The target is a D-Ala-D-Ala carboxypeptidase family metallohydrolase from Butyricimonas, or possibly one domain of it.

Target sequence: MRLSNNFKLEEFERSNTAGQLGIDNTAPREAIDNLSRLCTLLLQPLRDYYKTKIFINSGYRSPDLNTRIGGTPNSQHLRGQAADIRFTGMDTLPDVLKKYGVSFDQLIIYPTFVHLSYVSVKENRKQIIYK

Starting minibinder, 67 residues: MIEEFEKLLSEASPAGKYIFYKAGYKQVLAYPENQSPSYEEDAEFAKAFLKYLEKNYPEEVKEYINQ

The site centers on a helical stretch of the target from Asp33 to Pro45. It also takes in the N-terminal loop through Asn5, a patch around Lys99 and Tyr100, and a loop carrying Tyr118, Val121 and Lys126. All structures and binding effects here are computed rather than measured, so they may be mistaken.

## Y31N

Carrying Y31N, the binder is predicted to bind far more weakly than the starting design. Binder Tyr31 sits in a loop, where it lies against target residues Arg2 through Asn5 and hydrogen-bonds to Asn5, backbone included. The variant has no reliable docked position, suggesting that the smaller asparagine replaces that ring poorly. The start remains our working design.

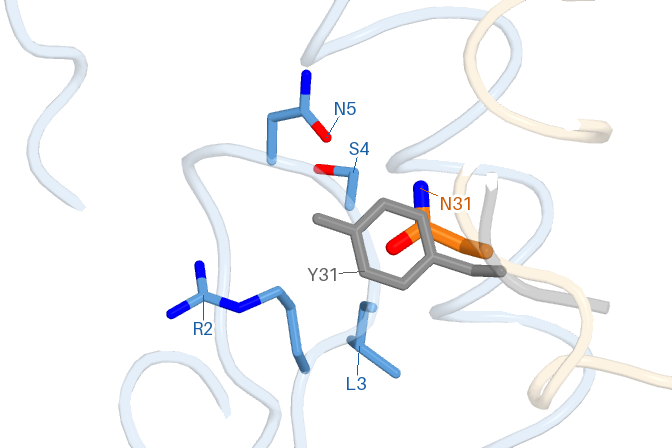
Y31N beside target Arg2 through Asn5, with the old side chain gray, the new one orange and target residues blue. In every panel, a dashed line is a polar contact in that particular model; the discussion ignores those that don't recur across predictions.

## G16N

We would expect G16N to bind more tightly than the working design. Glycine in the binder's second helix only grazes target Tyr100. Asparagine rests against that ring and hydrogen-bonds to the backbone of target Lys99, so its short amide seems well matched to the gap. G16N is carried forward.

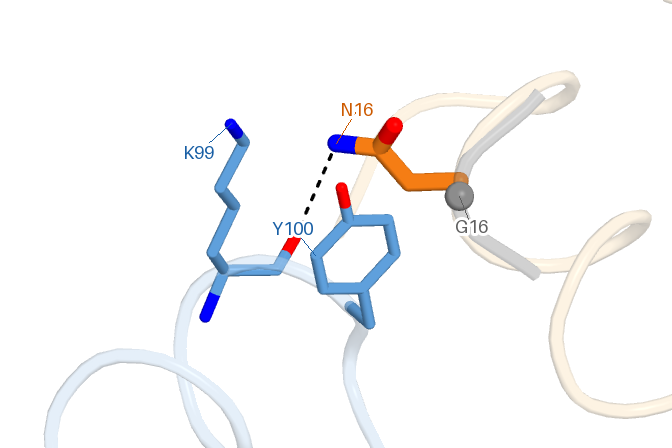
G16N with target Lys99 and Tyr100.

## N16G+Y31N+Y39L

For N16G+Y31N+Y39L, the computed verdict is an impaired binder. Returning to Gly16 gives up the bond to target Lys99. Asn31 still bonds to target Asn5 but covers less of that loop, and Leu39, in the third helix, loses tyrosine's hydrogen bond to target Thr40. The cost cannot be assigned to any one change.

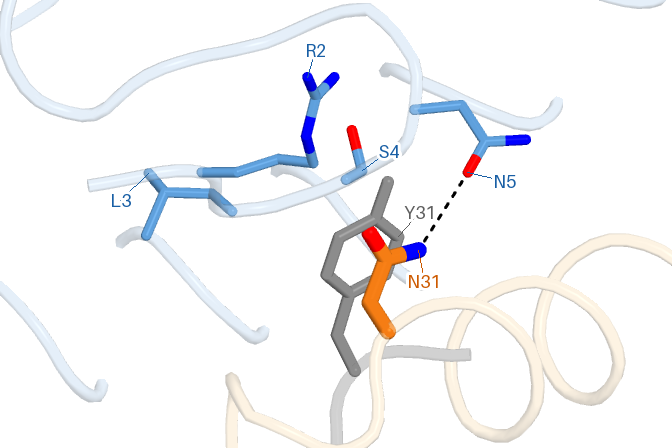
Y31N with target Arg2, Leu3, Ser4 and Asn5.

## F20V+Y31E+D42M

F20V+Y31E+D42M is predicted to bind far worse. Binder Phe20, in the second helix, normally fills a hydrophobic patch including target Pro45, Tyr100 and Val102. Asp42, in the third, hydrogen-bonds to target Tyr118 and the Val121 backbone. Valine offers less bulk, methionine lacks the carboxylate, and the Tyr31 ring goes too. No dependable complex emerges to show which matters most.

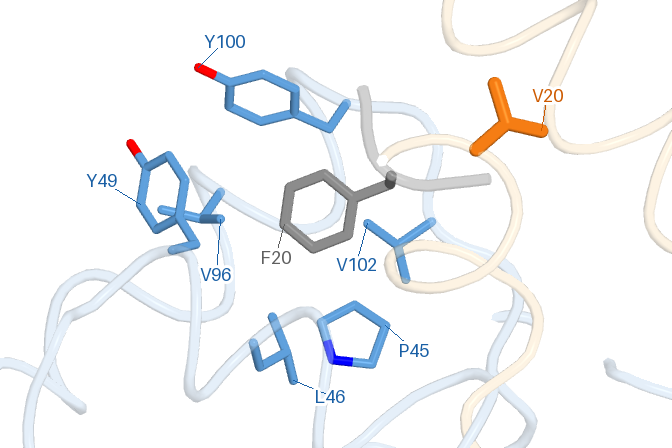
F20V overlaid on the earlier pose, near target Pro45, Tyr49, Tyr100 and Val102.

## G24A

With G24A, the modelled interaction is weaker than the working design's. Binder Gly24, in the second helix, skims target Thr40, Leu41 and Pro45. Alanine reaches Leu41, but binder Phe20 loses touch with target Leu46, Tyr49 and Tyr100. Even a methyl group may be enough to nudge the helix out of place.

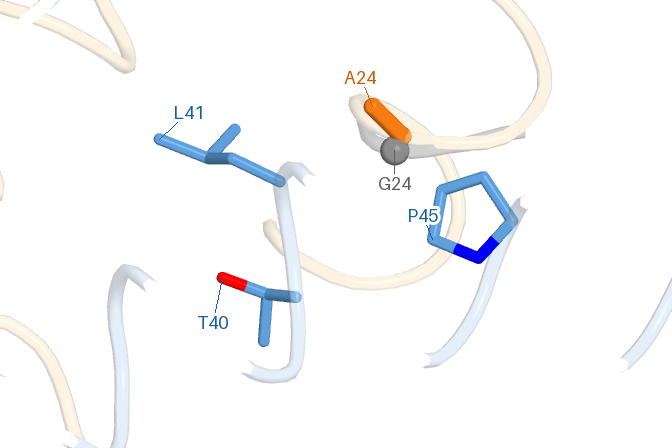
G24A facing target Thr40, Leu41 and Pro45.

## E11L+Y31F+N34D

Expect much weaker binding from E11L+Y31F+N34D. Leucine cannot make the salt bridge from Glu11, in the binder's first helix, to target Lys126. Phenylalanine drops Tyr31's hydroxyl, and aspartate lacks the amide of binder loop residue Asn34, which bonds to the backbone of target Arg2 and Leu3. Lost polar pairing is plausible, though the variant cannot be placed with confidence.

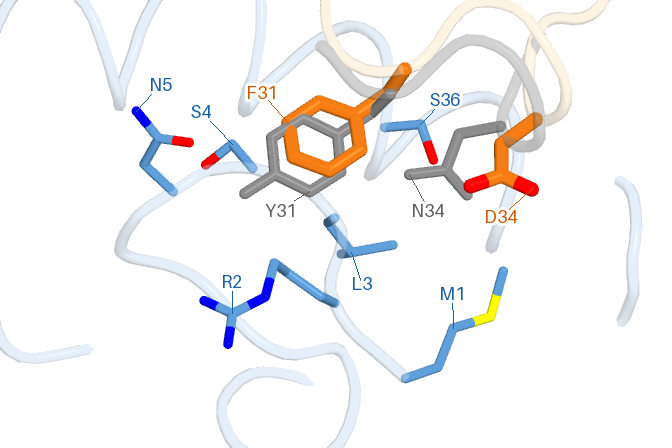
Y31F and N34D near target Met1 through Asn5 and Ser36.

## A12L+A23K+Y31D

The prediction for A12L+A23K+Y31D is a severely impaired binder. The binder's Ala12, in a loop, touches target Tyr100, while Ala23, in the second helix, meets target Pro45. Larger residues might crowd these spots, and Asp31 removes the ring as well. The docking is too uncertain to separate those effects.

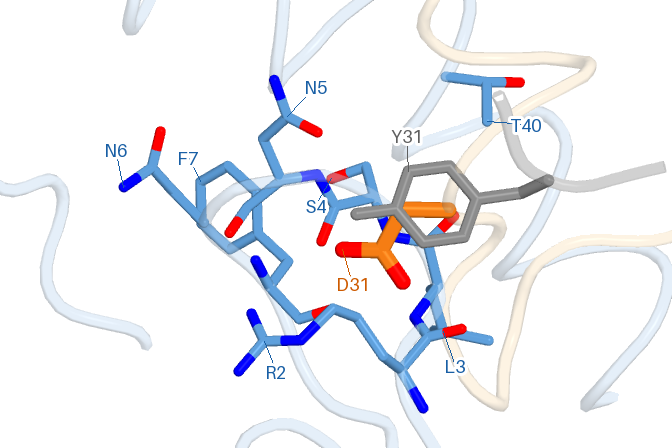
Y31D superimposed on the earlier pose, with target Arg2 through Phe7 and Thr40.

## E11A+N16K+N34A

E11A+N16K+N34A binds far worse in the model. Ala11 forfeits the salt bridge to target Lys126. Lys16 loses the backbone bond to target Lys99 and puts a positive charge beside that lysine. Ala34 bonds through its backbone to target Ser36 instead of holding Arg2 and Leu3. Each could contribute.

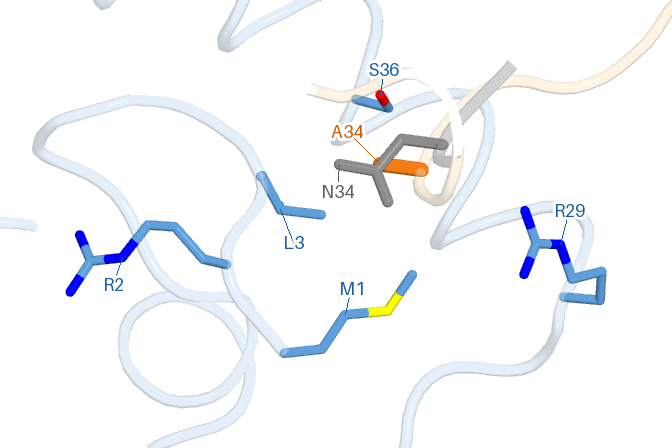
N34A with target Arg2, Leu3 and Ser36.

## Q27E+S36L+S38Q

Carrying Q27E+S36L+S38Q, the binder forms a far weaker predicted interaction. Glu27, in the second helix, keeps glutamine's bond to the target Asn5 backbone but brings a negative charge near target Asp48. Binder Leu36 touches target Asp33 as serine did, and Gln38 adds a hydrogen bond to it. Repulsion, along with a lost bond between binder Tyr31 and target Asn5, may outweigh that addition.

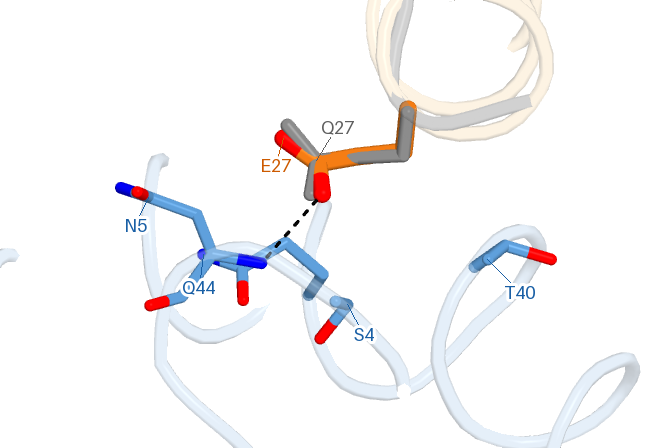
Q27E among target Ser4, Asn5, Thr40 and Gln44.

## E11K+K17E+E41D

One would expect E11K+K17E+E41D to bind far more weakly than the working design. Lys11 reverses the charge that pairs with target Lys126, and Glu17 replaces a second-helix lysine bonded to the target Gly101 backbone. Asp41 shortens the third-helix side chain that forms a salt bridge with target Lys122. Disrupted charge pairing is a reasonable guess, but there is no trustworthy structure to check.

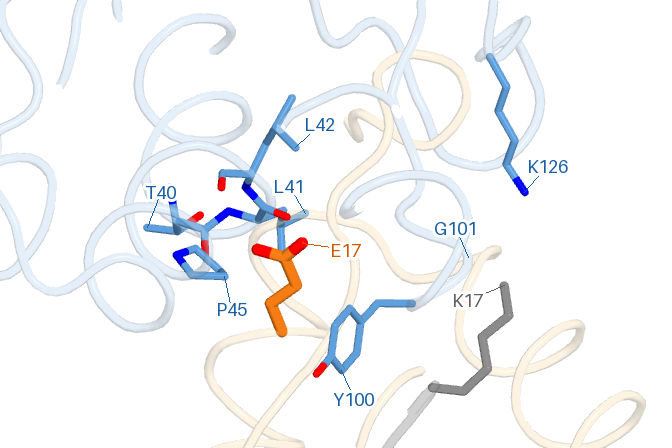
K17E placed on the earlier pose, with target Tyr100, Gly101 and Lys126.

## Y31V

For Y31V, the computed verdict is a much poorer binder. Valine makes no lasting contact with the target, and binder Asn34 also lets go of the target Arg2 backbone. A short, nonpolar branch apparently provides neither tyrosine's reach along this loop nor its hydrogen bonding to target Asn5.

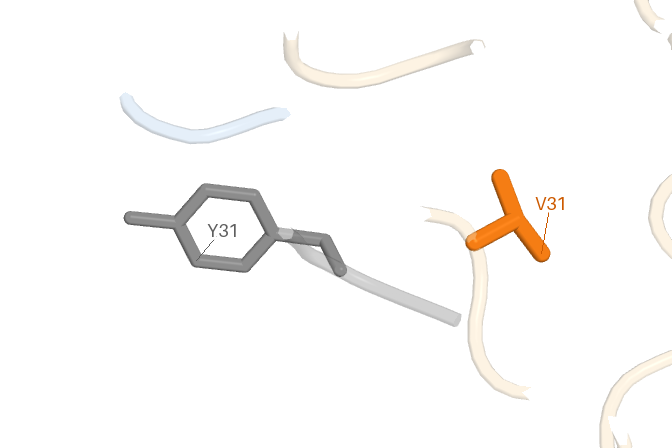
Y31V with the old binder overlaid on the new pose and no target residue near enough to draw.

## N16Y

N16Y is predicted to bind worse. Tyrosine lies against target Lys99 and Tyr100, but asparagine's hydrogen bond to the Lys99 backbone disappears. At this position, a well-placed amide seems to be worth more than extra surface.

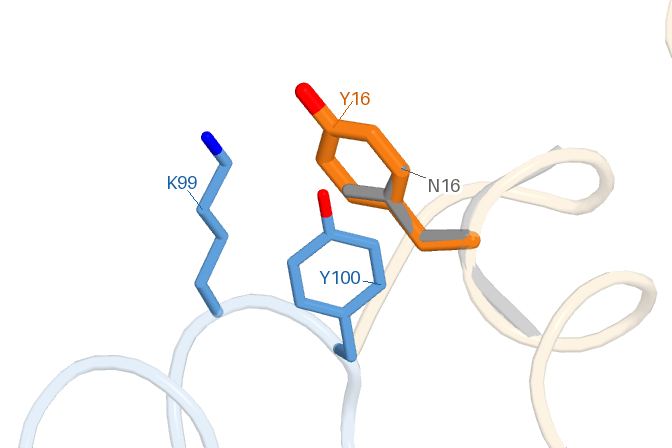
N16Y next to target Lys99 and Tyr100.

## D42Y

With D42Y, the computed interaction is far weaker. Binder Asp42 nestles among target Leu41, Tyr118, Ser120 and Val121, hydrogen-bonding to Tyr118 and the Val121 backbone. Tyrosine is probably too large to reproduce that arrangement, and the variant finds no convincing way to dock.

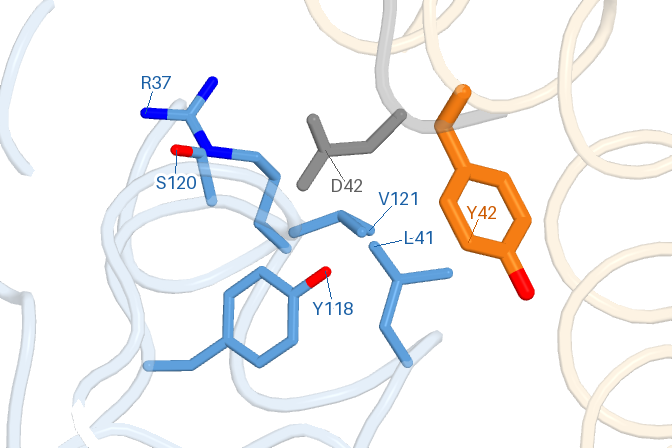
D42Y with target Leu41, Tyr118, Ser120 and Val121.

## E11H+D42F+F45I

We would expect E11H+D42F+F45I to hold the target much more loosely. The binder loses the acid paired with target Lys126, the hydrogen-bonding carboxylate of Asp42, and the third-helix Phe45 ring that covers target Val121. Its placement is unresolved. The result echoes D42Y, although Phe42 is not tested alone.

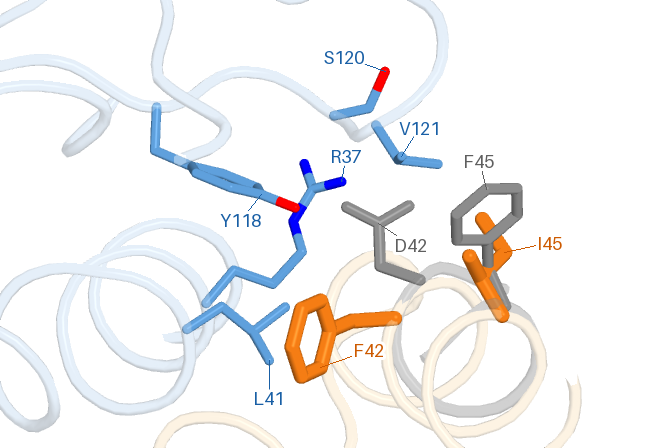
D42F and F45I mapped onto the earlier pose, near target Leu41, Tyr118 and Val121.

## A12V+K17Q+Y21K

The modelled verdict on A12V+K17Q+Y21K is a badly impaired binder. Val12 adds bulk near target Tyr100, and Gln17 alters the side chain bonded to target Gly101. Lys21 replaces a second-helix ring that only brushes target Ser103 and Val121. No reliable complex forms in the model, and these modest contacts do not explain so large a drop.

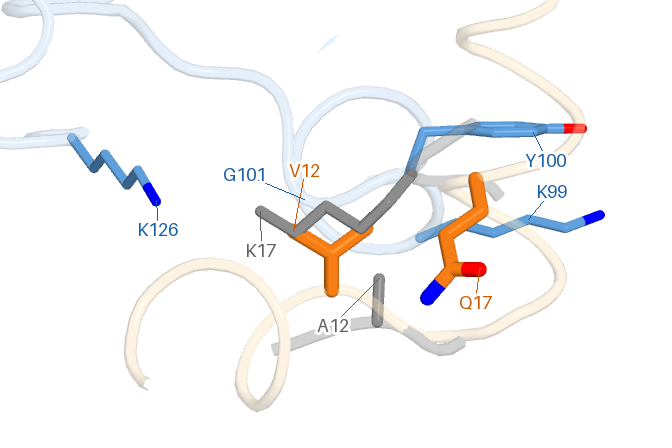
K17Q and A12V overlaid on the earlier pose, with target Lys99, Tyr100, Gly101 and Lys126.

## Y39L

Y39L alone is predicted to bind better. Binder Tyr39 spans target Ser36, Arg37, Thr40 and Leu41 and hydrogen-bonds to Thr40. Leucine gives up that bond but stays against Arg37 and Leu41, while binder Ser38 settles onto Arg37. A compact hydrophobic side chain may let the helices fit together more closely.

Y39L joins G16N in the working design. It appeared earlier in a losing combination, a reminder that companions can hide a useful mutation.

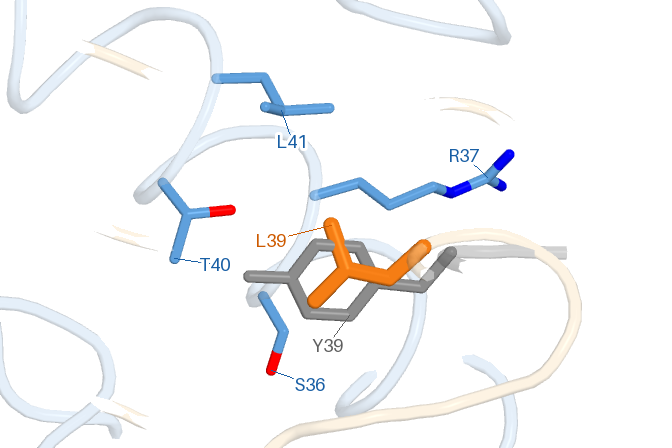
Y39L against target Ser36, Arg37, Thr40 and Leu41.

## Y31E

Carrying Y31E, the binder has a far weaker predicted grip. Glutamate still touches target Arg2, but loses the contact with Ser4 and the hydrogen bonds to Asn5. A negative charge near arginine does not appear to compensate for the missing polar ring.

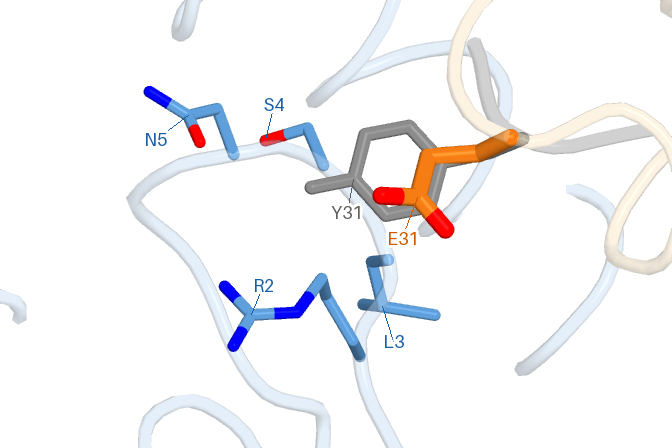
Y31E alongside target Arg2 through Asn5.

## K17L+Y31H+A46Y

One would expect K17L+Y31H+A46Y to bind more tightly than the working design. Leu17 stays against target Gly101, giving up a hydrogen bond but removing a positive charge near target Lys126. His31 preserves the contacts with target Arg2 and Ser4 and the bonds to Asn5, plausibly because it too is a polar ring. In the third helix, Tyr46 reaches target Leu41 and Val121, where alanine had no lasting contact. No variant isolates these mutations, and all three are kept together.

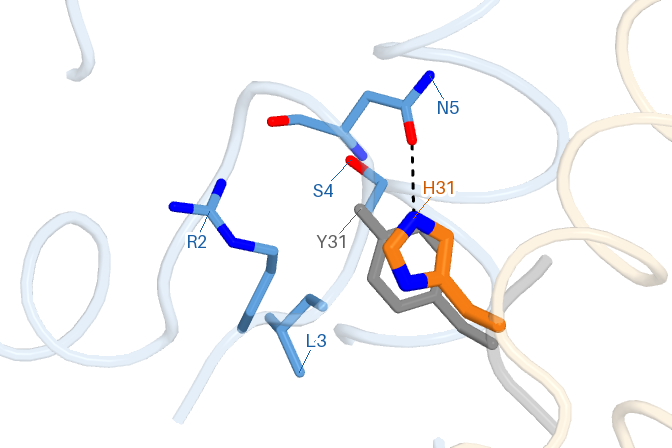
Y31H with target Arg2, Leu3, Ser4 and Asn5.

## The resulting design

The best design overall is G16N+K17L+Y31H+Y39L+A46Y. It is predicted to bind far better than the start, with a confidently modelled interface.

Final sequence: MIEEFEKLLSEASPANLYIFYKAGYKQVLAHPENQSPSLEEDAEFYKAFLKYLEKNYPEEVKEYINQ

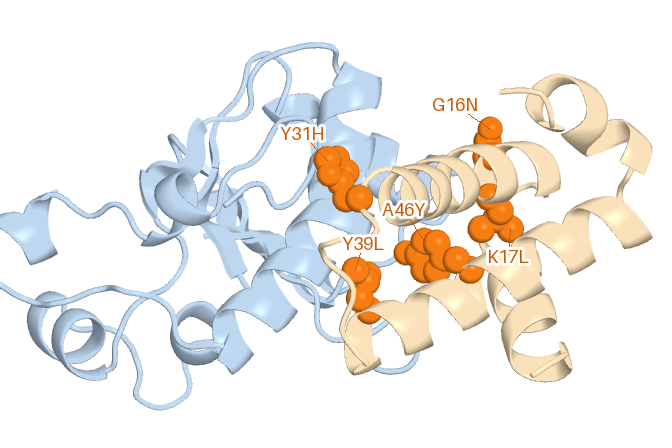
The final complex, with the target pale blue, the binder pale orange and side chains changed from the start as orange spheres.

## What this target wants

The predictions favor a hydrogen-bonding ring, tyrosine or histidine, at binder position 31, with Asn34 alongside to hold the target's N-terminal loop. They also favor short polar side chains that reach target backbone: Asn16 at Lys99 and Asp42 at Val121.

Between these anchors, the modelled interface is largely hydrophobic. Binder Phe20 covers target Pro45 and Val102, Leu39 meets target Leu41, and Phe45 and Tyr46 flank target Val121. Of these, only Leu39 is tested alone. Support for binder Leu17, and for Glu11 opposite target Lys126, likewise comes from combined mutations.

The predictions argue against small or acidic residues at binder position 31, aromatic bulk at 16 or 42, and even alanine in place of Gly24. More tentatively, they discourage placing like charges near target Asp48, Lys99 and Lys126.